Researcher: The site on this HigA family antidote protein, from the Vibrio harveyi group, sets greasy side chains beside acidic ones, so a nanobody must cover nonpolar surface without stranding charges.

The target sequence is: MRSTKRKPCTVGEVLKLEFLEPLKISNADLAKAIGAHRNTVSNIINGKTALTSDLANKLAAALGNTPEFWLNIQHAVDVWDSKNTFEMTQKNIVPLVKLDSSMLAGGYALA

The starting nanobody is: QVQLQESGGGLVQPGGSLRLSCAASGTDVRWSLLGWYRQAPGKERELVASIFLRRFIDYAESVEGRFTISRDNVKNTLYLQMNSLKPEDTAMYYCRDEFSESWGQGTQVTVSS

Modeller: Every structure and binding verdict here comes from computation rather than experiment. Numbering runs sequentially along each chain, not by an antibody scheme. Initially, the binder's CDR2 lies across the target's Cys9, Val14, Leu17, Glu18 and Phe69. Trp31 in CDR1 also meets target Phe69, and Phe99 in CDR3 meets target Asn72 and Ile73.

Researcher: Does Phe52Met, in CDR2, reduce predicted binding?

Modeller: No, it increases it. Methionine keeps the target's Phe69 and Ile73 but gives up Cys9. Binder Trp31 gains target Asn65, while binder Leu53 loses target Val14. A flexible nonpolar chain may fit here more easily than a ring. This design becomes the current lead.

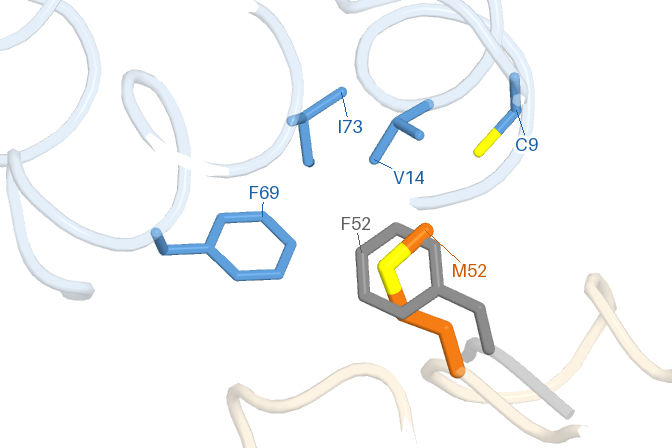
Phe52Met near target Cys9, Val14, Phe69 and Ile73, with the old side chain gray, the new one orange and target residues blue. Each close-up shows one of several predicted models, with close polar atoms joined by dashes; the text follows the consensus of the predictions, so the two can differ.

Researcher: Does Arg54Ser, also in CDR2, favour binding or disfavour it?

Modeller: Neither, the predictions suggest. The salt bridge to target Glu18 gives way to a hydrogen bond, and the backbone hydrogen bond survives. The charge seems dispensable. The current lead stays.

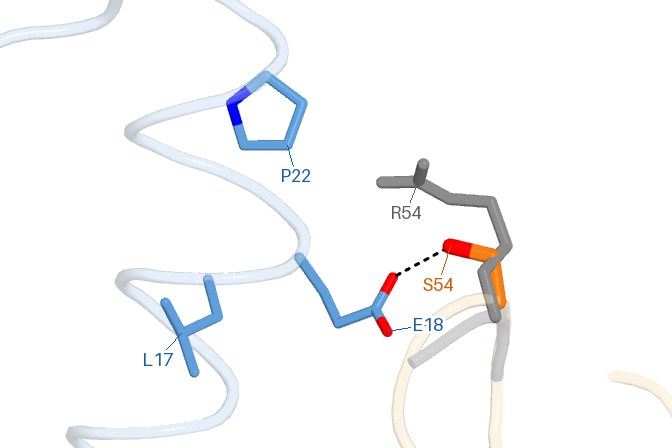
Arg54Ser beside target Leu17, Glu18 and Pro22.

Researcher: In which direction do Asp58Trp in CDR2 and Phe99Met in CDR3 push binding?

Modeller: Sharply downward in the predictions, with no reliable bound arrangement. Asp58 only grazed target Arg6, whereas Phe99 covered target Asn72 and Ile73. Added bulk or the lost ring could be responsible. Neither edit is kept.

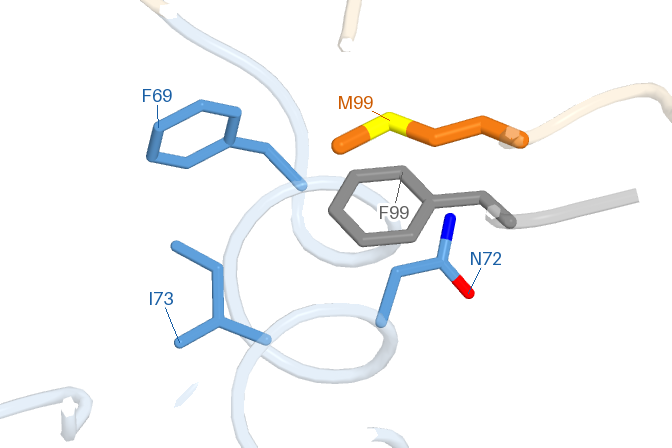
Phe99Met near target Phe69, Asn72 and Ile73.

Researcher: Tell me whether Phe56Leu with Asp58Phe, both in CDR2, binds better or worse than the current lead.

Modeller: Worse, as modelled. Leu56 retains the target's Cys9, Val14 and Glu18 and adds a backbone hydrogen bond, but misses Leu17. Phe58 settles against target Ser3 and Arg6. The new contacts may not repay the loss of the ring at 56, though the edits cannot be separated. Both are dropped.

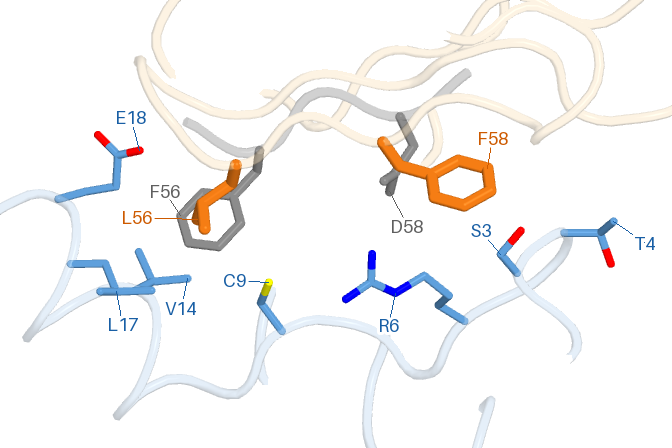
Phe56Leu and Asp58Phe with target Ser3, Arg6, Cys9, Val14, Leu17 and Glu18.

Researcher: Does Leu53Lys, in CDR2, reduce predicted binding?

Modeller: Yes, so leucine stays. Lysine still meets the target's Glu18 and Phe69 and adds Phe19, but forms no salt bridge itself, although binder Arg55 gains one with target Glu21. Placing a charge against aromatic rings probably costs more than it returns.

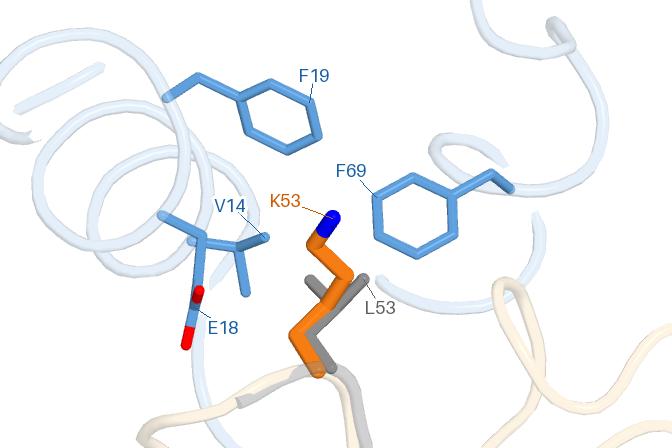
Leu53Lys among target Val14, Glu18, Phe19 and Phe69.

Researcher: Do Arg54Ile and Phe56Arg together favour binding or disfavour it?

Modeller: They strongly disfavour predicted binding, and the binder's placement becomes uncertain. Isoleucine cannot form the salt bridge to target Glu18, and arginine brings charge to the target's nonpolar Cys9, Val14 and Leu17. Since position 54 tolerated serine, I suspect 56, without proof. Neither is kept.

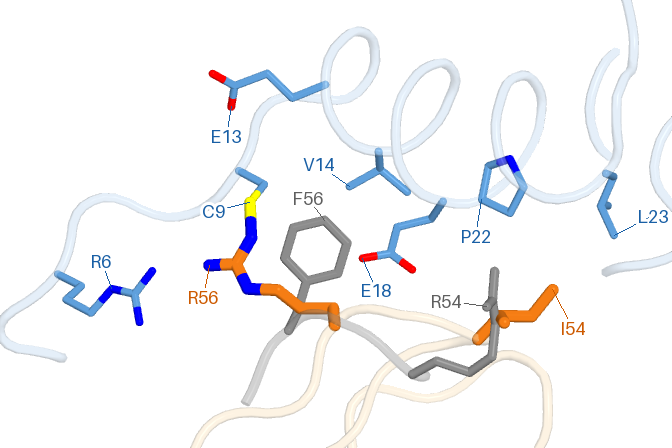
Arg54Ile and Phe56Arg near target Cys9, Glu13, Val14, Glu18 and Pro22.

Researcher: In which direction does Arg54Tyr push binding?

Modeller: Nowhere; predicted binding stays about level. The salt bridge to target Glu18 goes, but the backbone hydrogen bond persists, and that may be what matters. Binder Glu101 gains target Met1, while binder Arg55 loses target Leu17. The current lead stands.

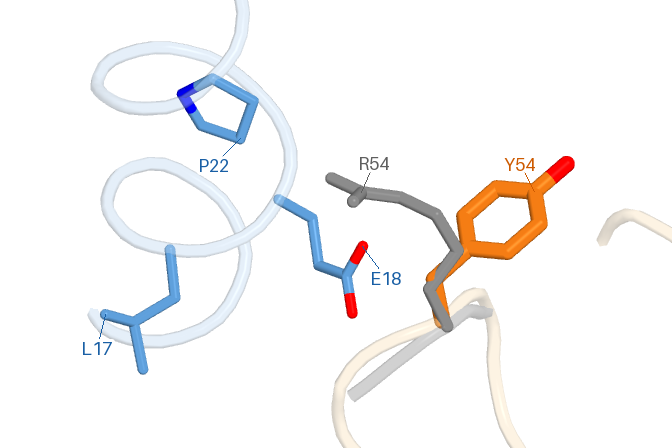
Arg54Tyr beside target Leu17, Glu18 and Pro22.

Researcher: Tell me whether Phe56Gly leaves binding better or worse.

Modeller: Far worse in the predictions, with no dependable docking. The ring spanned the target's Cys9, Val14, Leu17 and Glu18. Glycine offers no side chain to cover them and may also loosen the loop. This single edit marks Phe56 as a likely anchor, and it stays.

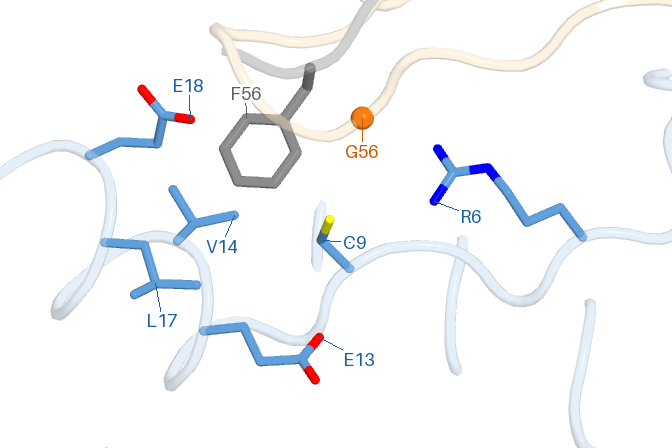
Phe56Gly with target Cys9, Glu13, Val14, Leu17 and Glu18.

Researcher: Does Trp31Tyr, in CDR1, reduce predicted binding?

Modeller: Yes, greatly, and no trustworthy complex emerges. Tryptophan lay against the target's Phe19, Asn65 and Phe69. Tyrosine's smaller ring may cover too little, and its hydroxyl may lack a partner. Trp31 stays.

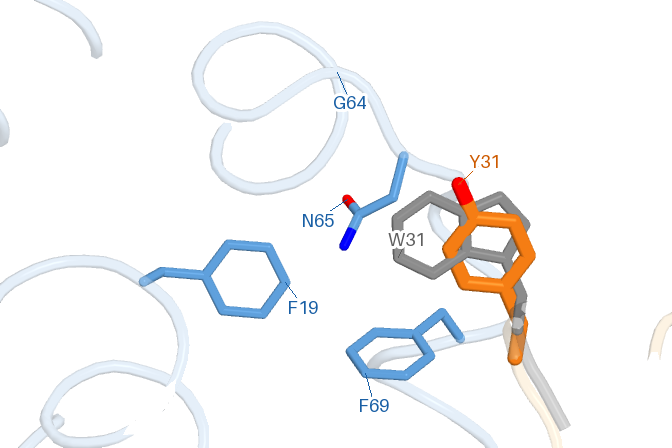
Trp31Tyr near target Phe19, Gly64, Asn65 and Phe69.

Researcher: Do Met52Gln and Arg55Tyr, both in CDR2, favour binding or disfavour it?

Modeller: They heavily disfavour it in the model, leaving the binding geometry unresolved. Glutamine brings a polar amide where methionine met target Phe69 and Ile73. Tyrosine replaces a positive chain that lay along target Leu17 and Glu18. Either could hurt, and both are discarded.

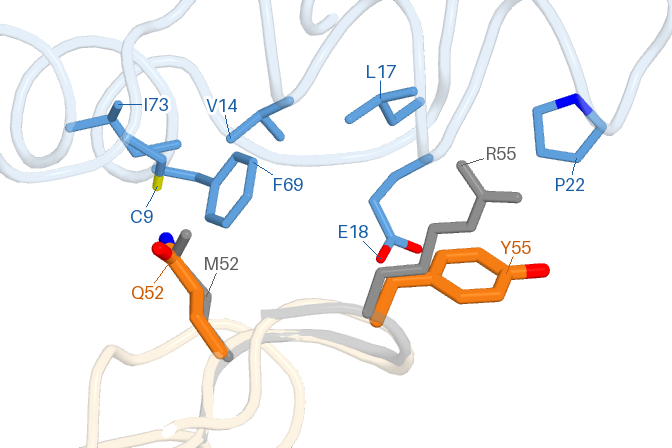
Met52Gln and Arg55Tyr laid onto the earlier design's pose, near target Leu17, Glu18, Phe69 and Ile73.

Researcher: In which direction do Arg54Asn and Phe56Met push binding?

Modeller: Downward, by prediction. Asn54 keeps the backbone hydrogen bond to target Glu18 without the salt bridge. Met56, like leucine earlier, holds target Cys9, Val14 and Glu18 but misses Leu17, and binder Met52 slips off target Phe69. The missing ring is the likelier cause, though it is not isolated. The current lead stays.

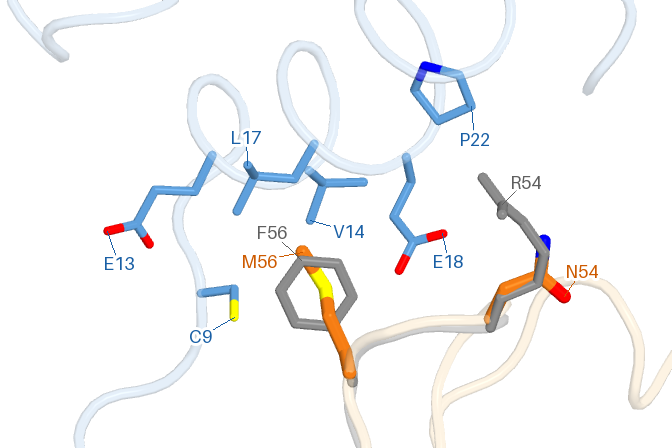
Arg54Asn and Phe56Met with target Cys9, Val14, Leu17, Glu18 and Pro22.

Researcher: Tell me whether Leu53Gln with Phe99Glu leaves binding better or worse.

Modeller: Much worse, as computed, and the binder finds no convincing position. Leu53 met target Glu18 and Phe69, and Phe99 met target Asn72 and Ile73. Both edits put water-loving groups against partly greasy surface, which plausibly explains the loss without apportioning it. Neither is kept.

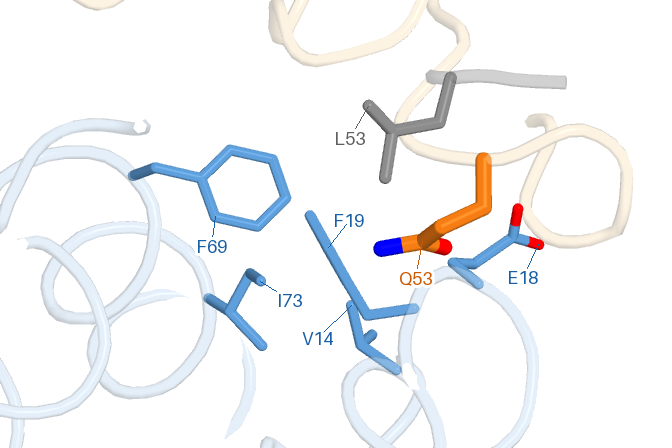
Leu53Gln among target Val14, Glu18, Phe19, Phe69 and Ile73.

Researcher: Does Leu33Arg, in CDR1, combined with Arg54Ser reduce predicted binding?

Modeller: No, it increases it. Ser54 again hydrogen-bonds to target Glu18, while binder Arg55 loses its packing against target Leu17. Serine alone was neutral, which points to Arg33 or the combination. Yet Leu33 had no lasting target contact, and Arg33 sits near target Arg2, a like charge, so the contacts do not explain the gain. Both edits enter the current lead.

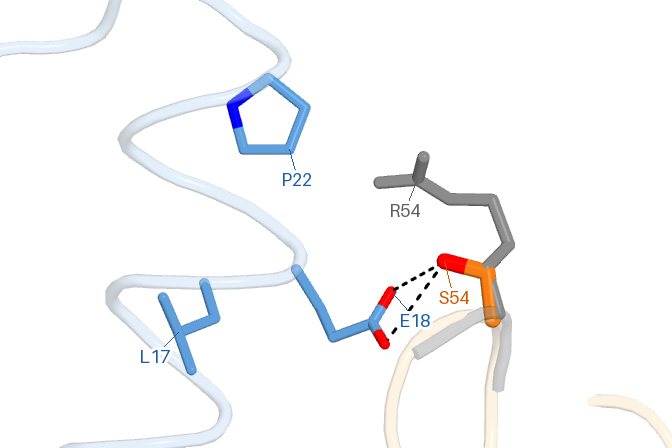
Arg54Ser beside target Leu17, Glu18 and Pro22.

Researcher: Does Arg55Asn favour binding or disfavour it?

Modeller: It strongly disfavours predicted binding, and no credible docking remains. Arg55 hydrogen-bonded to the backbone of target Leu17, lay against target Glu18 and bonded to it through its own backbone. Asparagine probably lacks the reach or charge for this acidic stretch. Arg55 stays.

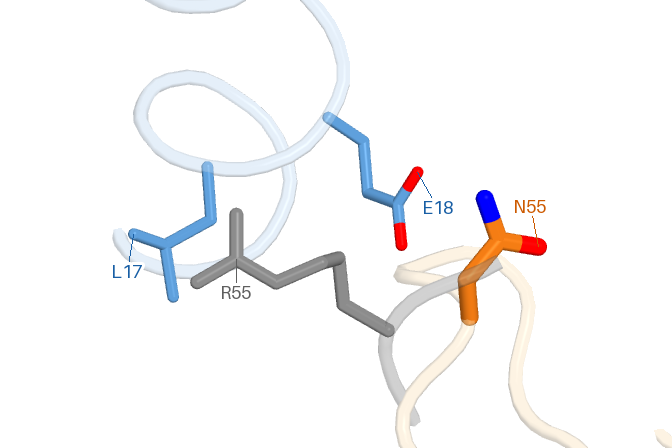
Arg55Asn laid onto the earlier design's pose, beside target Leu17 and Glu18.

Researcher: In which direction do Met52Leu and the CDR3 edit Ser100Lys push binding?

Modeller: Upward, in the predictions. Leucine keeps methionine's contacts with target Phe69 and Ile73, and binder Phe99 picks up contact with Ile73 too. Neither serine nor lysine at 100 touches the target consistently. Leucine may fit more snugly, or lysine may act indirectly, so neither gets sole credit. Both join the current lead.

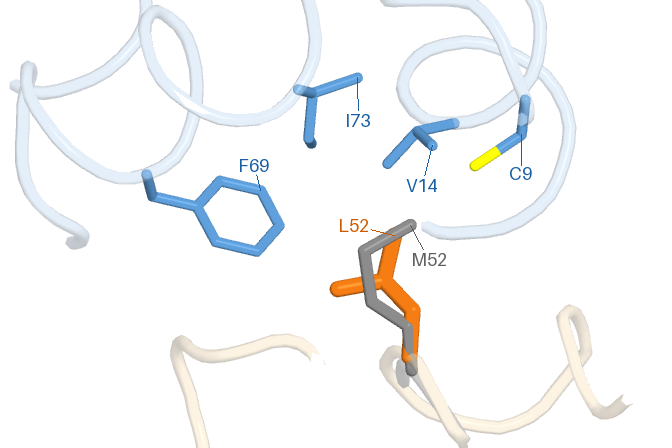
Met52Leu near target Cys9, Val14, Phe69 and Ile73.

Researcher: Tell me whether Val29Leu with Trp31Phe, both in CDR1, leaves binding better or worse.

Modeller: Worse, as modelled. Position 29 makes no lasting target contact either way. Phe31 still meets target Asn65 and Phe69, but its smaller ring may cover them less fully, though Leu29 could contribute to the loss. Both are dropped.

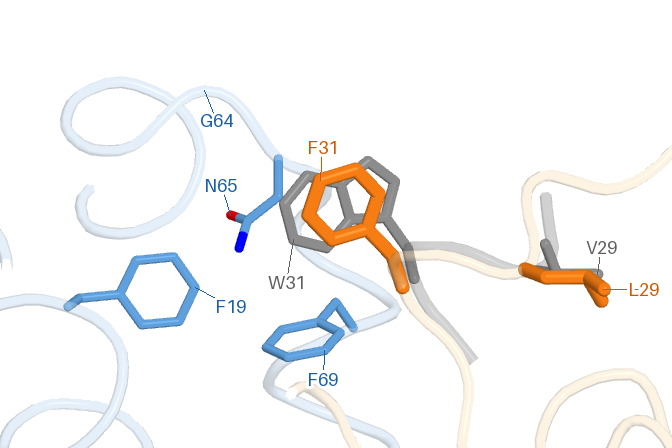
Val29Leu and Trp31Phe with target Phe19, Gly64, Asn65 and Phe69.

Researcher: Do Leu52Ile and Phe56Asn reduce predicted binding?

Modeller: Yes, greatly. Ile52 adds the target's Cys9 and Val14 to Phe69 and Ile73. Asn56 hydrogen-bonds to target Glu18 but loses Glu13 and Leu17. New polar bonds seem a poor substitute for the ring, although isoleucine's branching may also matter. Neither is kept.

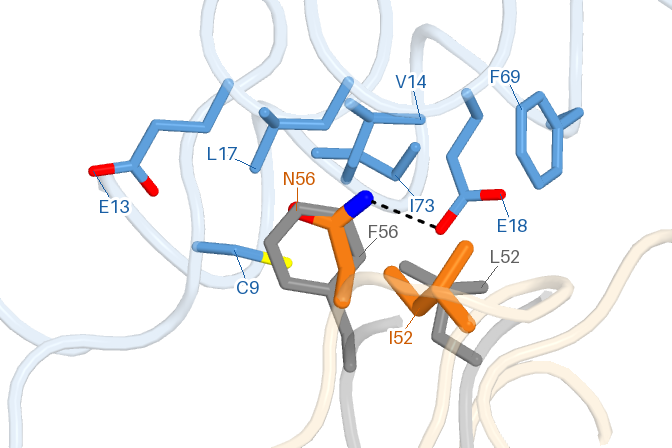
Leu52Ile and Phe56Asn with target Cys9, Glu13, Val14, Leu17, Glu18, Phe69 and Ile73.

Researcher: Do Trp31Phe and the CDR2 edit Tyr59Leu favour binding or disfavour it?

Modeller: They disfavour it in the model. Phe31 loses target Asn65 and only brushes Phe69, while position 59 has no stable target contact before or after. Binder Phe99 gains target Phe69, but framework Leu47 loses target Arg2. A repeated loss with Phe31 suggests that tryptophan's size matters. The current lead stays.

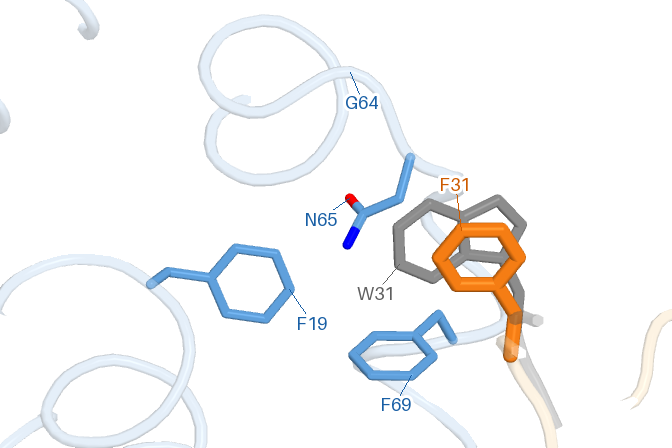
Trp31Phe near target Phe19, Gly64, Asn65 and Phe69.

Researcher: Which design is best overall?

Modeller: The current lead, carrying Leu33Arg, Phe52Leu, Arg54Ser and Ser100Lys. It is predicted to bind far better than the start, with a confidently modelled interface.

Its sequence is: QVQLQESGGGLVQPGGSLRLSCAASGTDVRWSRLGWYRQAPGKERELVASILLSRFIDYAESVEGRFTISRDNVKNTLYLQMNSLKPEDTAMYYCRDEFKESWGQGTQVTVSS

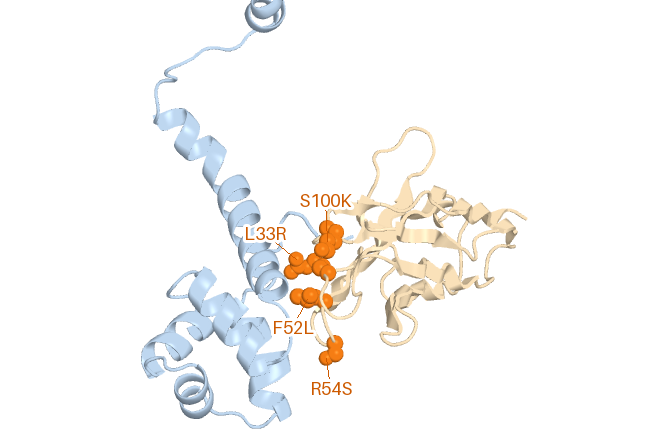
The whole final complex, with the target pale blue, the binder pale orange and side chains that differ from the start as orange spheres.

Researcher: What does this target want from a binder?

Modeller: The predictions favour broad nonpolar cover: Phe56 over the target's Cys9, Val14 and Leu17, Trp31 against target Asn65 and Phe69, and leucines at 52 and 53 around that same Phe69. Phe99 appears useful against target Asn72 and Ile73, though it was only changed in paired edits.

Along the target's Leu17 and Glu18, they favour long, positive Arg55. Position 54 can be serine, arginine or tyrosine, each keeping the backbone hydrogen bond to Glu18. Arg33 and Lys100 accompany predicted gains without a clear contact explanation.

They argue against smaller side chains at 31, 55 and 56, and against polar or charged groups at the nonpolar positions, even when those bring extra contacts.